Interviewer: The target is a thioredoxin domain-containing protein from Lahexavirus: MTNVKFFTAAWCVNCKNIKPVVEQYANVEYVDIDTEAGMEAASKLGIRGIPTLVKEDGEKISGANIHKVKEFLGVM

The starting binder is a nanobody, numbered sequentially along its chain: QVQLVESGGGLVQAGGSLRLSCTASGYTFSGVKMAWYRQAPGKERELVAAIMDDGTTNYADSVKGRFTISRDNTKNTVSLQMDSLKPEDTAVYYCNASMTDEEYLISDIFWGQGTQVTVSS

Structure prediction before any mutation:
Amino acid sequence: MTNVKFFTAAWCVNCKNIKPVVEQYANVEYVDIDTEAGMEAASKLGIRGIPTLVKEDGEKISGANIHKVKEFLGVM
Amino acid sequence: QVQLVESGGGLVQAGGSLRLSCTASGYTFSGVKMAWYRQAPGKERELVAAIMDDGTTNYADSVKGRFTISRDNTKNTVSLQMDSLKPEDTAVYYCNASMTDEEYLISDIFWGQGTQVTVSS
Repeated sequence: MTNVKFFTAAWCVNCKNIKPVVEQYANVEYVDIDTEAGMEAASKLGIRGIPTLVKEDGEKISGANIHKVKEFLGVM
Repeated sequence: QVQLVESGGGLVQAGGSLRLSCTASGYTFSGVKMAWYRQAPGKERELVAAIMDDGTTNYADSVKGRFTISRDNTKNTVSLQMDSLKPEDTAVYYCNASMTDEEYLISDIFWGQGTQVTVSS
């Protein structure tokens, strides 16, 4: 299974909407952008919005389009 | 591009008040969340107060009853009224805003540069 960092926050409805799909097809490390560590990680990666998924190789996708998220995770 | 500009920080004696203001520019503002965070030297940044687009508010326990967050969407402004200030409130205060791009279903996140609040005893 693909390993991803899932940049998110508690108030993020779009993050909640994709969470079940991401968890079904990937091993997820959650990064809470409301923390200093999460904010710094997002800044280093140029992440300006959530949800954002980042693979180990640095490839990333942002947004809650389920079809695009599944494609990113290799599921179609 | 949205930019957030804070104002209203400064030096105040304990028991005093300050009003912080943050104005968003460069975009028609319809933020999902507007918030204030603070970071004291040597500590992690923490949520102080948040206000959602439906008017729902959330406060850190340490500021409940003393701080009031409000927003004025016609001026693209979020404010933090800080009363009964204590030396422990000394920190850099950061404005934070999030807006949903409906085309991409992304909540874009913006941070201000911060404004210093110093509370002397």

How does it sit?

Designer: Every structure and binding outcome here is a computed prediction, with no assay behind it. The binder's CDR3 loop makes backbone hydrogen bonds from Leu105 to target Asn14 and Ala64, Ser107 to target Ile50, and Ile109 to target Arg48. Binder Lys33, Met52, Ser98 and Ser107 surround target Trp11. Lys33 also forms a salt bridge with target Asp34, while framework Arg45 and Trp111 rest against target Met39.

Interviewer: With that as the template, what does Leu105→Met + Ile109→Gly in CDR3 do?

Designer: It underperforms in silico. Leu105 originally lies against target Ala64, and Ile109 against target Ile33 and Ile50. The mutant has no reliable placement; glycine may cost packing and loosen the loop, but neither mutation is isolated.

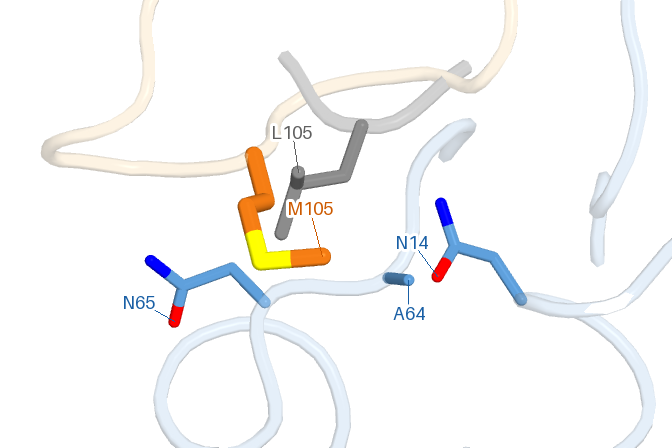
Leu105→Met near target Asn14, Ala64 and Asn65, with the old side chain gray, the new orange and the target's residues blue. Dashes in these pictures mark polar contacts in a single prediction; the text counts only contacts that most of the models share.

Interviewer: And Ser107→Asp + Asp108→Pro?

Designer: Predicted affinity is lower, and the pose is uncertain. Aspartate puts a charge where serine meets target Trp11, while proline constrains the backbone near target Arg48 and Gly49. Either could disturb the loop.

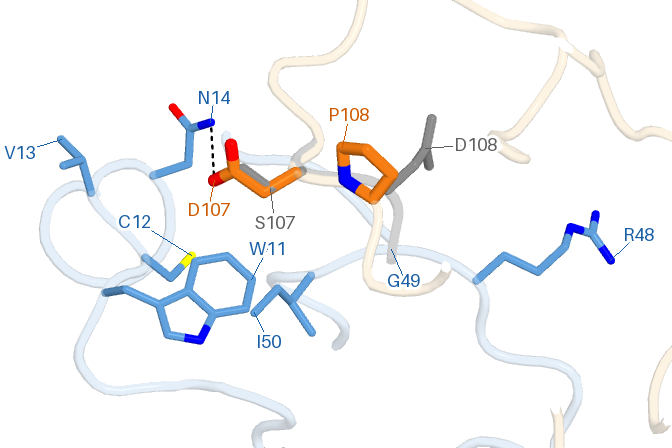
Ser107→Asp + Asp108→Pro near target Trp11, Arg48, Gly49 and Ile50.

Interviewer: What about Ser98→His + Leu105→Pro, also in CDR3?

Designer: This mutant underperforms in silico, with no dependable pose. Histidine adds bulk beside target Trp11, and proline lacks an amide hydrogen, which may upset backbone bonding near target Asn14 and Ala64.

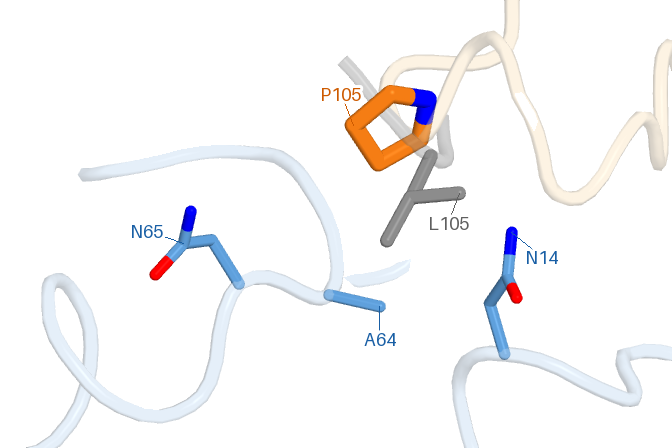
Leu105→Pro beside target Asn14, Ala64 and Asn65.

Interviewer: Leu105→Thr alone?

Designer: Its predicted affinity is lower. Shorter, more polar threonine may cover target Ala64 less well in this template, though the mutant's contacts cannot be trusted.

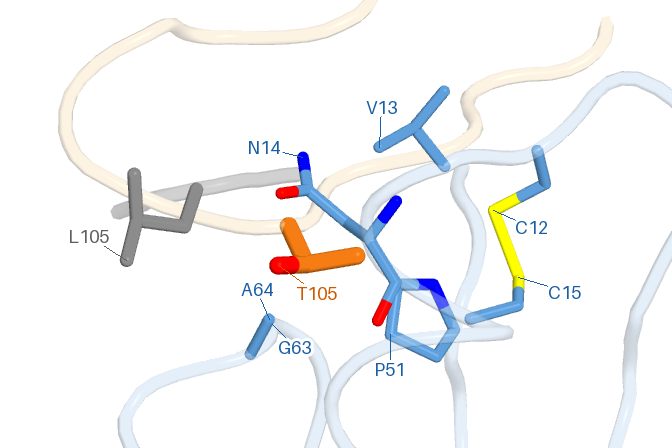
Leu105→Thr, laid onto the template's pose, near target Asn14, Gly63 and Ala64.

Interviewer: Ser98→Thr + Leu105→Ile?

Designer: The pair underperforms in silico. Both add branching next to the backbone, where the template meets target Trp11 and Ala64 respectively. Crowding is possible, but no clear pose confirms it.

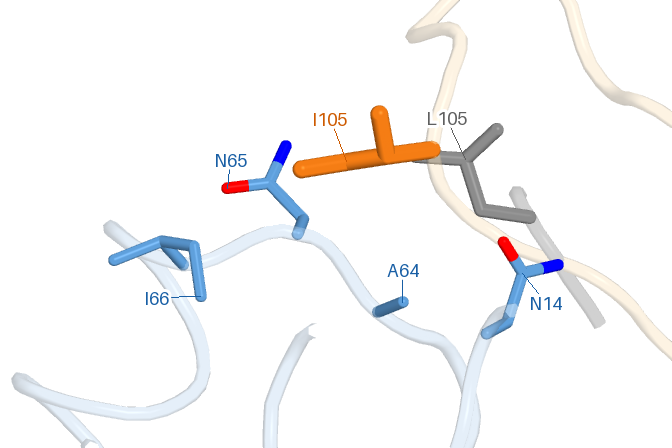
Leu105→Ile beside target Asn14, Ala64, Asn65 and Ile66.

Interviewer: How does Tyr104→Phe + Ile106→Leu fare?

Designer: Predicted affinity falls. In the template's CDR3, Tyr104 grazes target Gly63 and Ala64, while Ile106 fits against target Gly49, Ser62 and Gly63. Losing a hydroxyl and moving a branch are modest changes, and the unresolved pose leaves the drop unexplained.

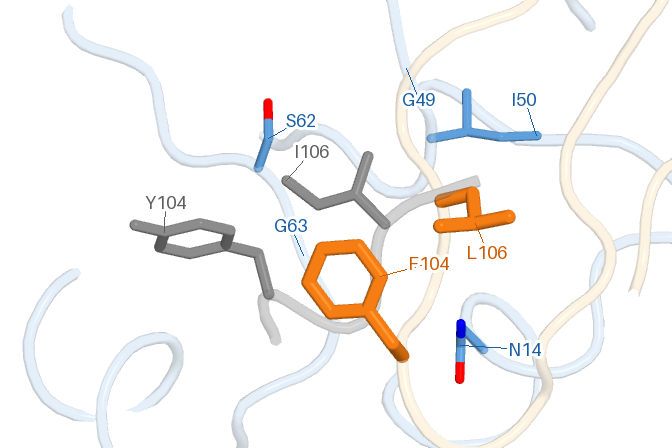
Tyr104→Phe + Ile106→Leu, laid onto the template's pose, near target Gly49, Ser62 and Gly63.

Interviewer: Asp108→Trp alone?

Designer: It outperforms the template by a wide margin in silico. Aspartate only brushes target Arg48 and Gly49, whereas tryptophan presses against both. Its broad ring probably suits arginine's long side chain and glycine's exposed backbone. This mutant becomes the template.

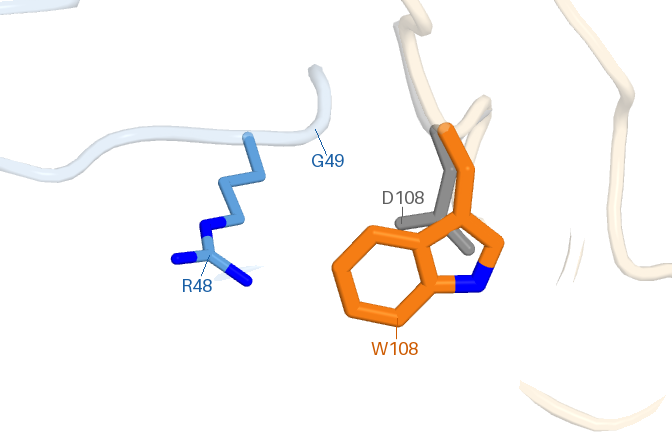
Asp108→Trp beside target Arg48 and Gly49.

Interviewer: And Leu105→Val + Ile109→Leu?

Designer: Predicted affinity is far lower, with no convincing placement. The side chains that meet target Ala64, Ile33 and Ile50 stay hydrophobic, so length or shape presumably matters at one or both positions.

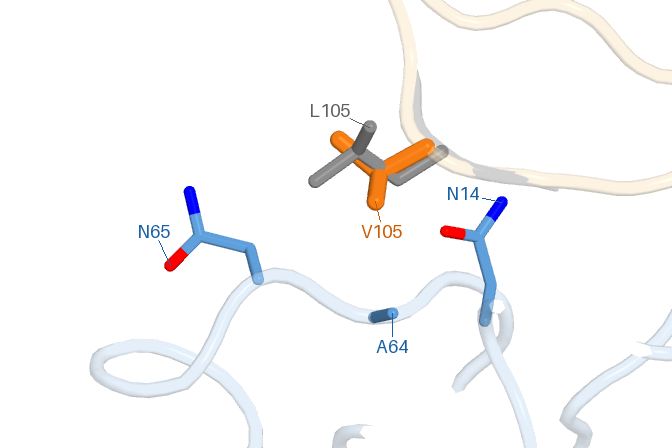
Leu105→Val beside target Asn14, Ala64 and Asn65.

Interviewer: What about Asp54→Tyr + Ser107→Val?

Designer: Predicted affinity is higher, and both mutations join the template. Binder position 54, in CDR2, has no lasting target contact before or after. Val107 keeps serine's backbone bond to target Ile50 and offers target Trp11 a more hydrophobic neighbor, which may help, although the credit cannot be divided. Binder Val32 now meets Trp11 too, while binder Glu44 comes near the similarly charged target Glu36.

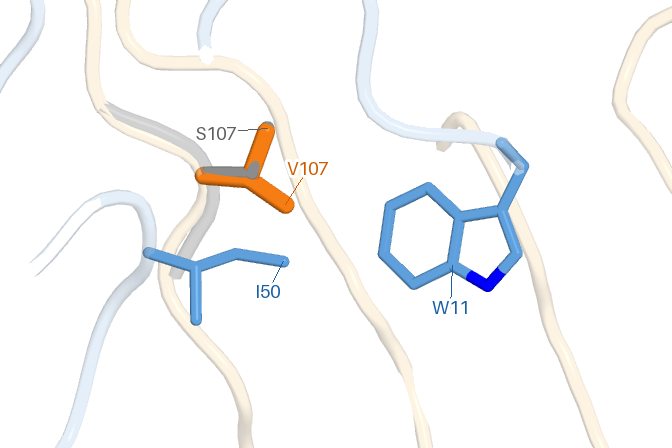
Ser107→Val beside target Trp11 and Ile50.

Interviewer: Thr100→Leu + Tyr104→Gln, in CDR3?

Designer: This pair outperforms in silico and is carried forward. Leu100 lightly touches target Asn14, where threonine has no steady contact. Gln104 skims target Gly63 and Ala64 just as tyrosine does. Such faint contacts hardly explain the gain.

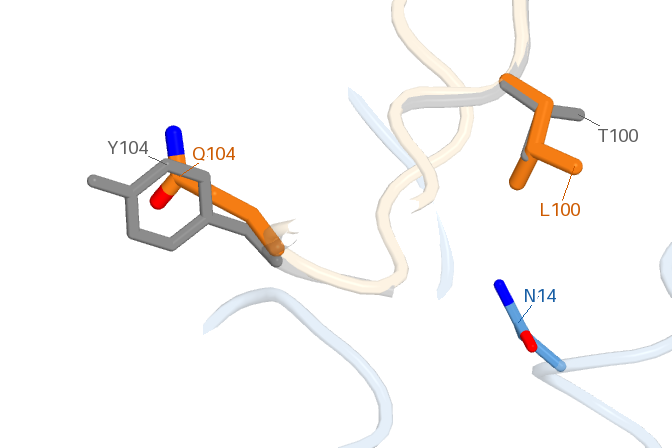
Thr100→Leu + Tyr104→Gln with target Asn14.

Interviewer: How about Trp108→Asn + Ile109→Glu?

Designer: It underperforms in silico. Tryptophan's packing against target Arg48 gives way to glancing contact. Glu109 keeps the backbone bond to Arg48 and still meets target Ile33, but a charge probably suits that hydrophobic neighbor poorly.

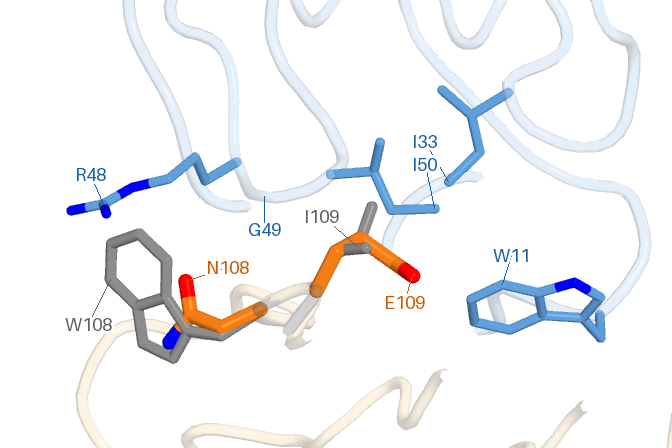
Trp108→Asn + Ile109→Glu near target Ile33, Arg48 and Gly49.

Interviewer: Ser98→Thr + Trp108→Ile?

Designer: Predicted affinity is much lower. Thr98 still meets target Trp11, and binder Ile106 gains contact with target Ile50, but Ile108 scarcely reaches target Arg48 and Gly49. Hydrophobicity alone may not replace the ring, though threonine could share the blame.

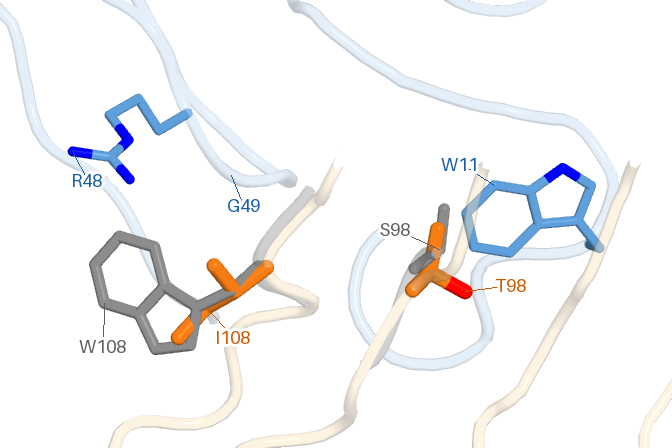
Ser98→Thr + Trp108→Ile near target Trp11, Arg48 and Gly49.

Interviewer: And Ser98→Phe + Leu105→Thr?

Designer: It roughly ties in silico, so the template stays. Phe98 keeps target Trp11 and adds target Ile33 and Met39, while binder Ile109 gains packing against target Met39, Arg48 and Gly49. Thr105 still hydrogen-bonds to target Asn14 and Ala64, but loses the backbone-to-backbone pairing with Ala64. Since Leu105→Thr alone underperforms in the starting design, a gain and a loss may be cancelling.

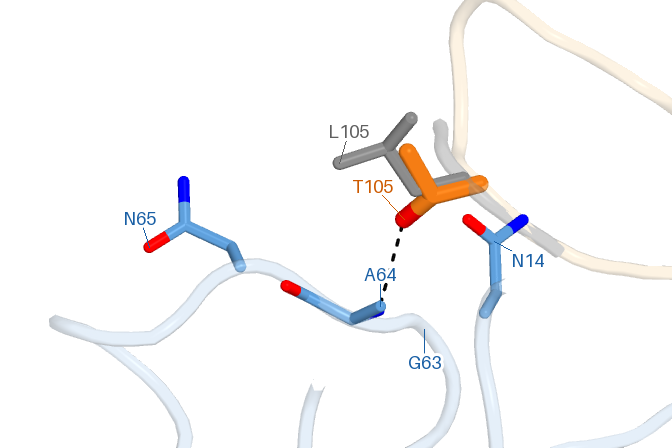
Leu105→Thr beside target Asn14, Gly63, Ala64 and Asn65.

Interviewer: What does Ile106→Ala do?

Designer: Predicted affinity is about the same, and the template keeps isoleucine. Alanine trades packing against target Gly49, Ser62 and Gly63 for light touches on target Asn14, Ile50, Pro51 and Gly63. Binder Trp108 now reaches Ser62, perhaps compensating.

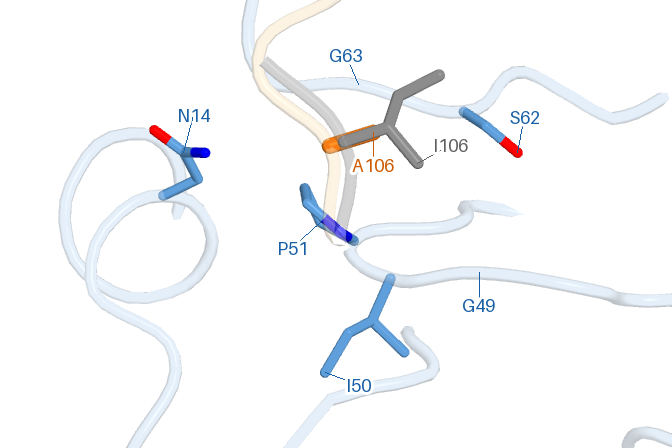
Ile106→Ala near target Gly49, Ile50, Ser62 and Gly63.

Interviewer: Met52→Trp, in CDR2?

Designer: It comes out about level in silico and is not kept. Either side chain leans on target Trp11, and the larger ring finds no new partner.

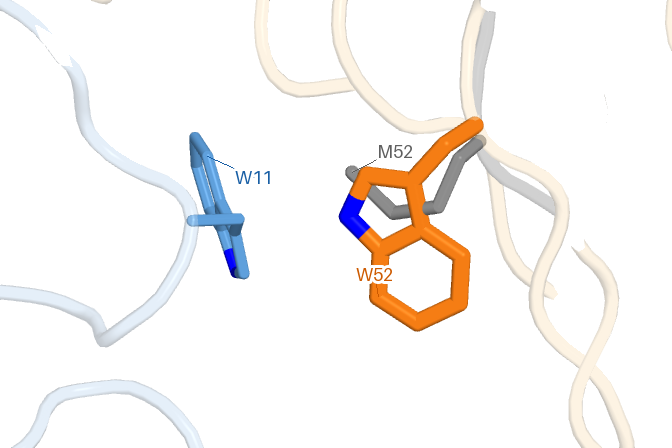
Met52→Trp beside target Trp11.

Interviewer: Leu105→Ile + Ile109→Arg?

Designer: This mutant underperforms sharply in silico. Ile105 contacts target Asn14 and Ala64 but loses leucine's backbone bonds to them. Arg109 retains contact with target Ile33 and the backbone bond to target Arg48, and adds a salt bridge to target Asp34. The lost bonds, or a charge beside Ile33, may outweigh that bridge.

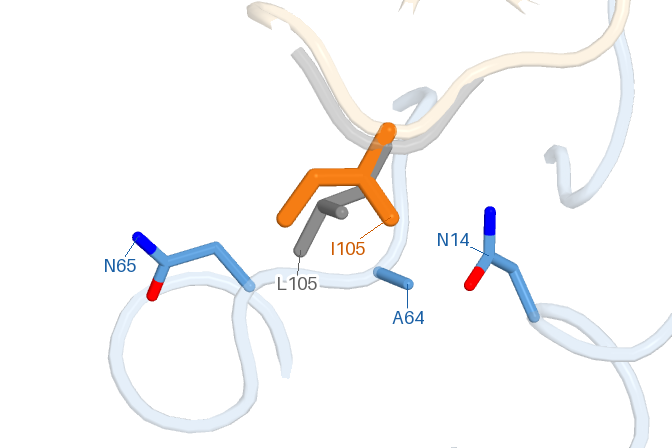
Leu105→Ile beside target Asn14, Ala64 and Asn65.

Interviewer: Which design is best overall?

Designer: The template carrying Asp54→Tyr + Thr100→Leu + Tyr104→Gln + Ser107→Val + Asp108→Trp, with a confidently modelled interface and far higher predicted affinity than the start: QVQLVESGGGLVQAGGSLRLSCTASGYTFSGVKMAWYRQAPGKERELVAAIMDYGTTNYADSVKGRFTISRDNTKNTVSLQMDSLKPEDTAVYYCNASMLDEEQLIVWIFWGQGTQVTVSS

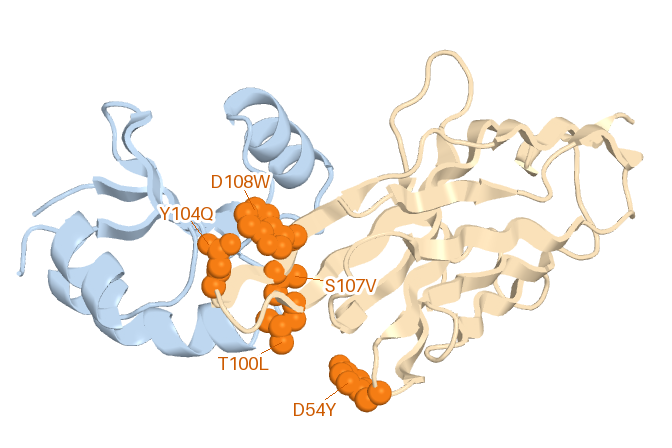
The final complex, with the target pale blue, the binder pale orange and the side chains that differ from the start as orange spheres.

Interviewer: What does this target want from a binder?

Designer: The predictions favor a CDR3 backbone bonded to target Asn14, Ala64, Ile50 and Arg48, supported by well-shaped hydrophobic side chains. Binder Trp108 against target Arg48 is the clearest gain. Leucine at binder position 105 and isoleucine at 109 appear to suit target Ala64 and Ile33. Binder Val32, Lys33, Met52, Ser98 and Val107 enclose target Trp11, Lys33 pairs with target Asp34, and binder Tyr37 and Trp111 cover target Met39.

Binder position 52 tolerates tryptophan, and 106 tolerates alanine. The predictions disfavor smaller side chains at 108, glycine or charge at 109, prolines at 105 or 108, and most replacements of Leu105, though those warnings rest largely on paired mutations.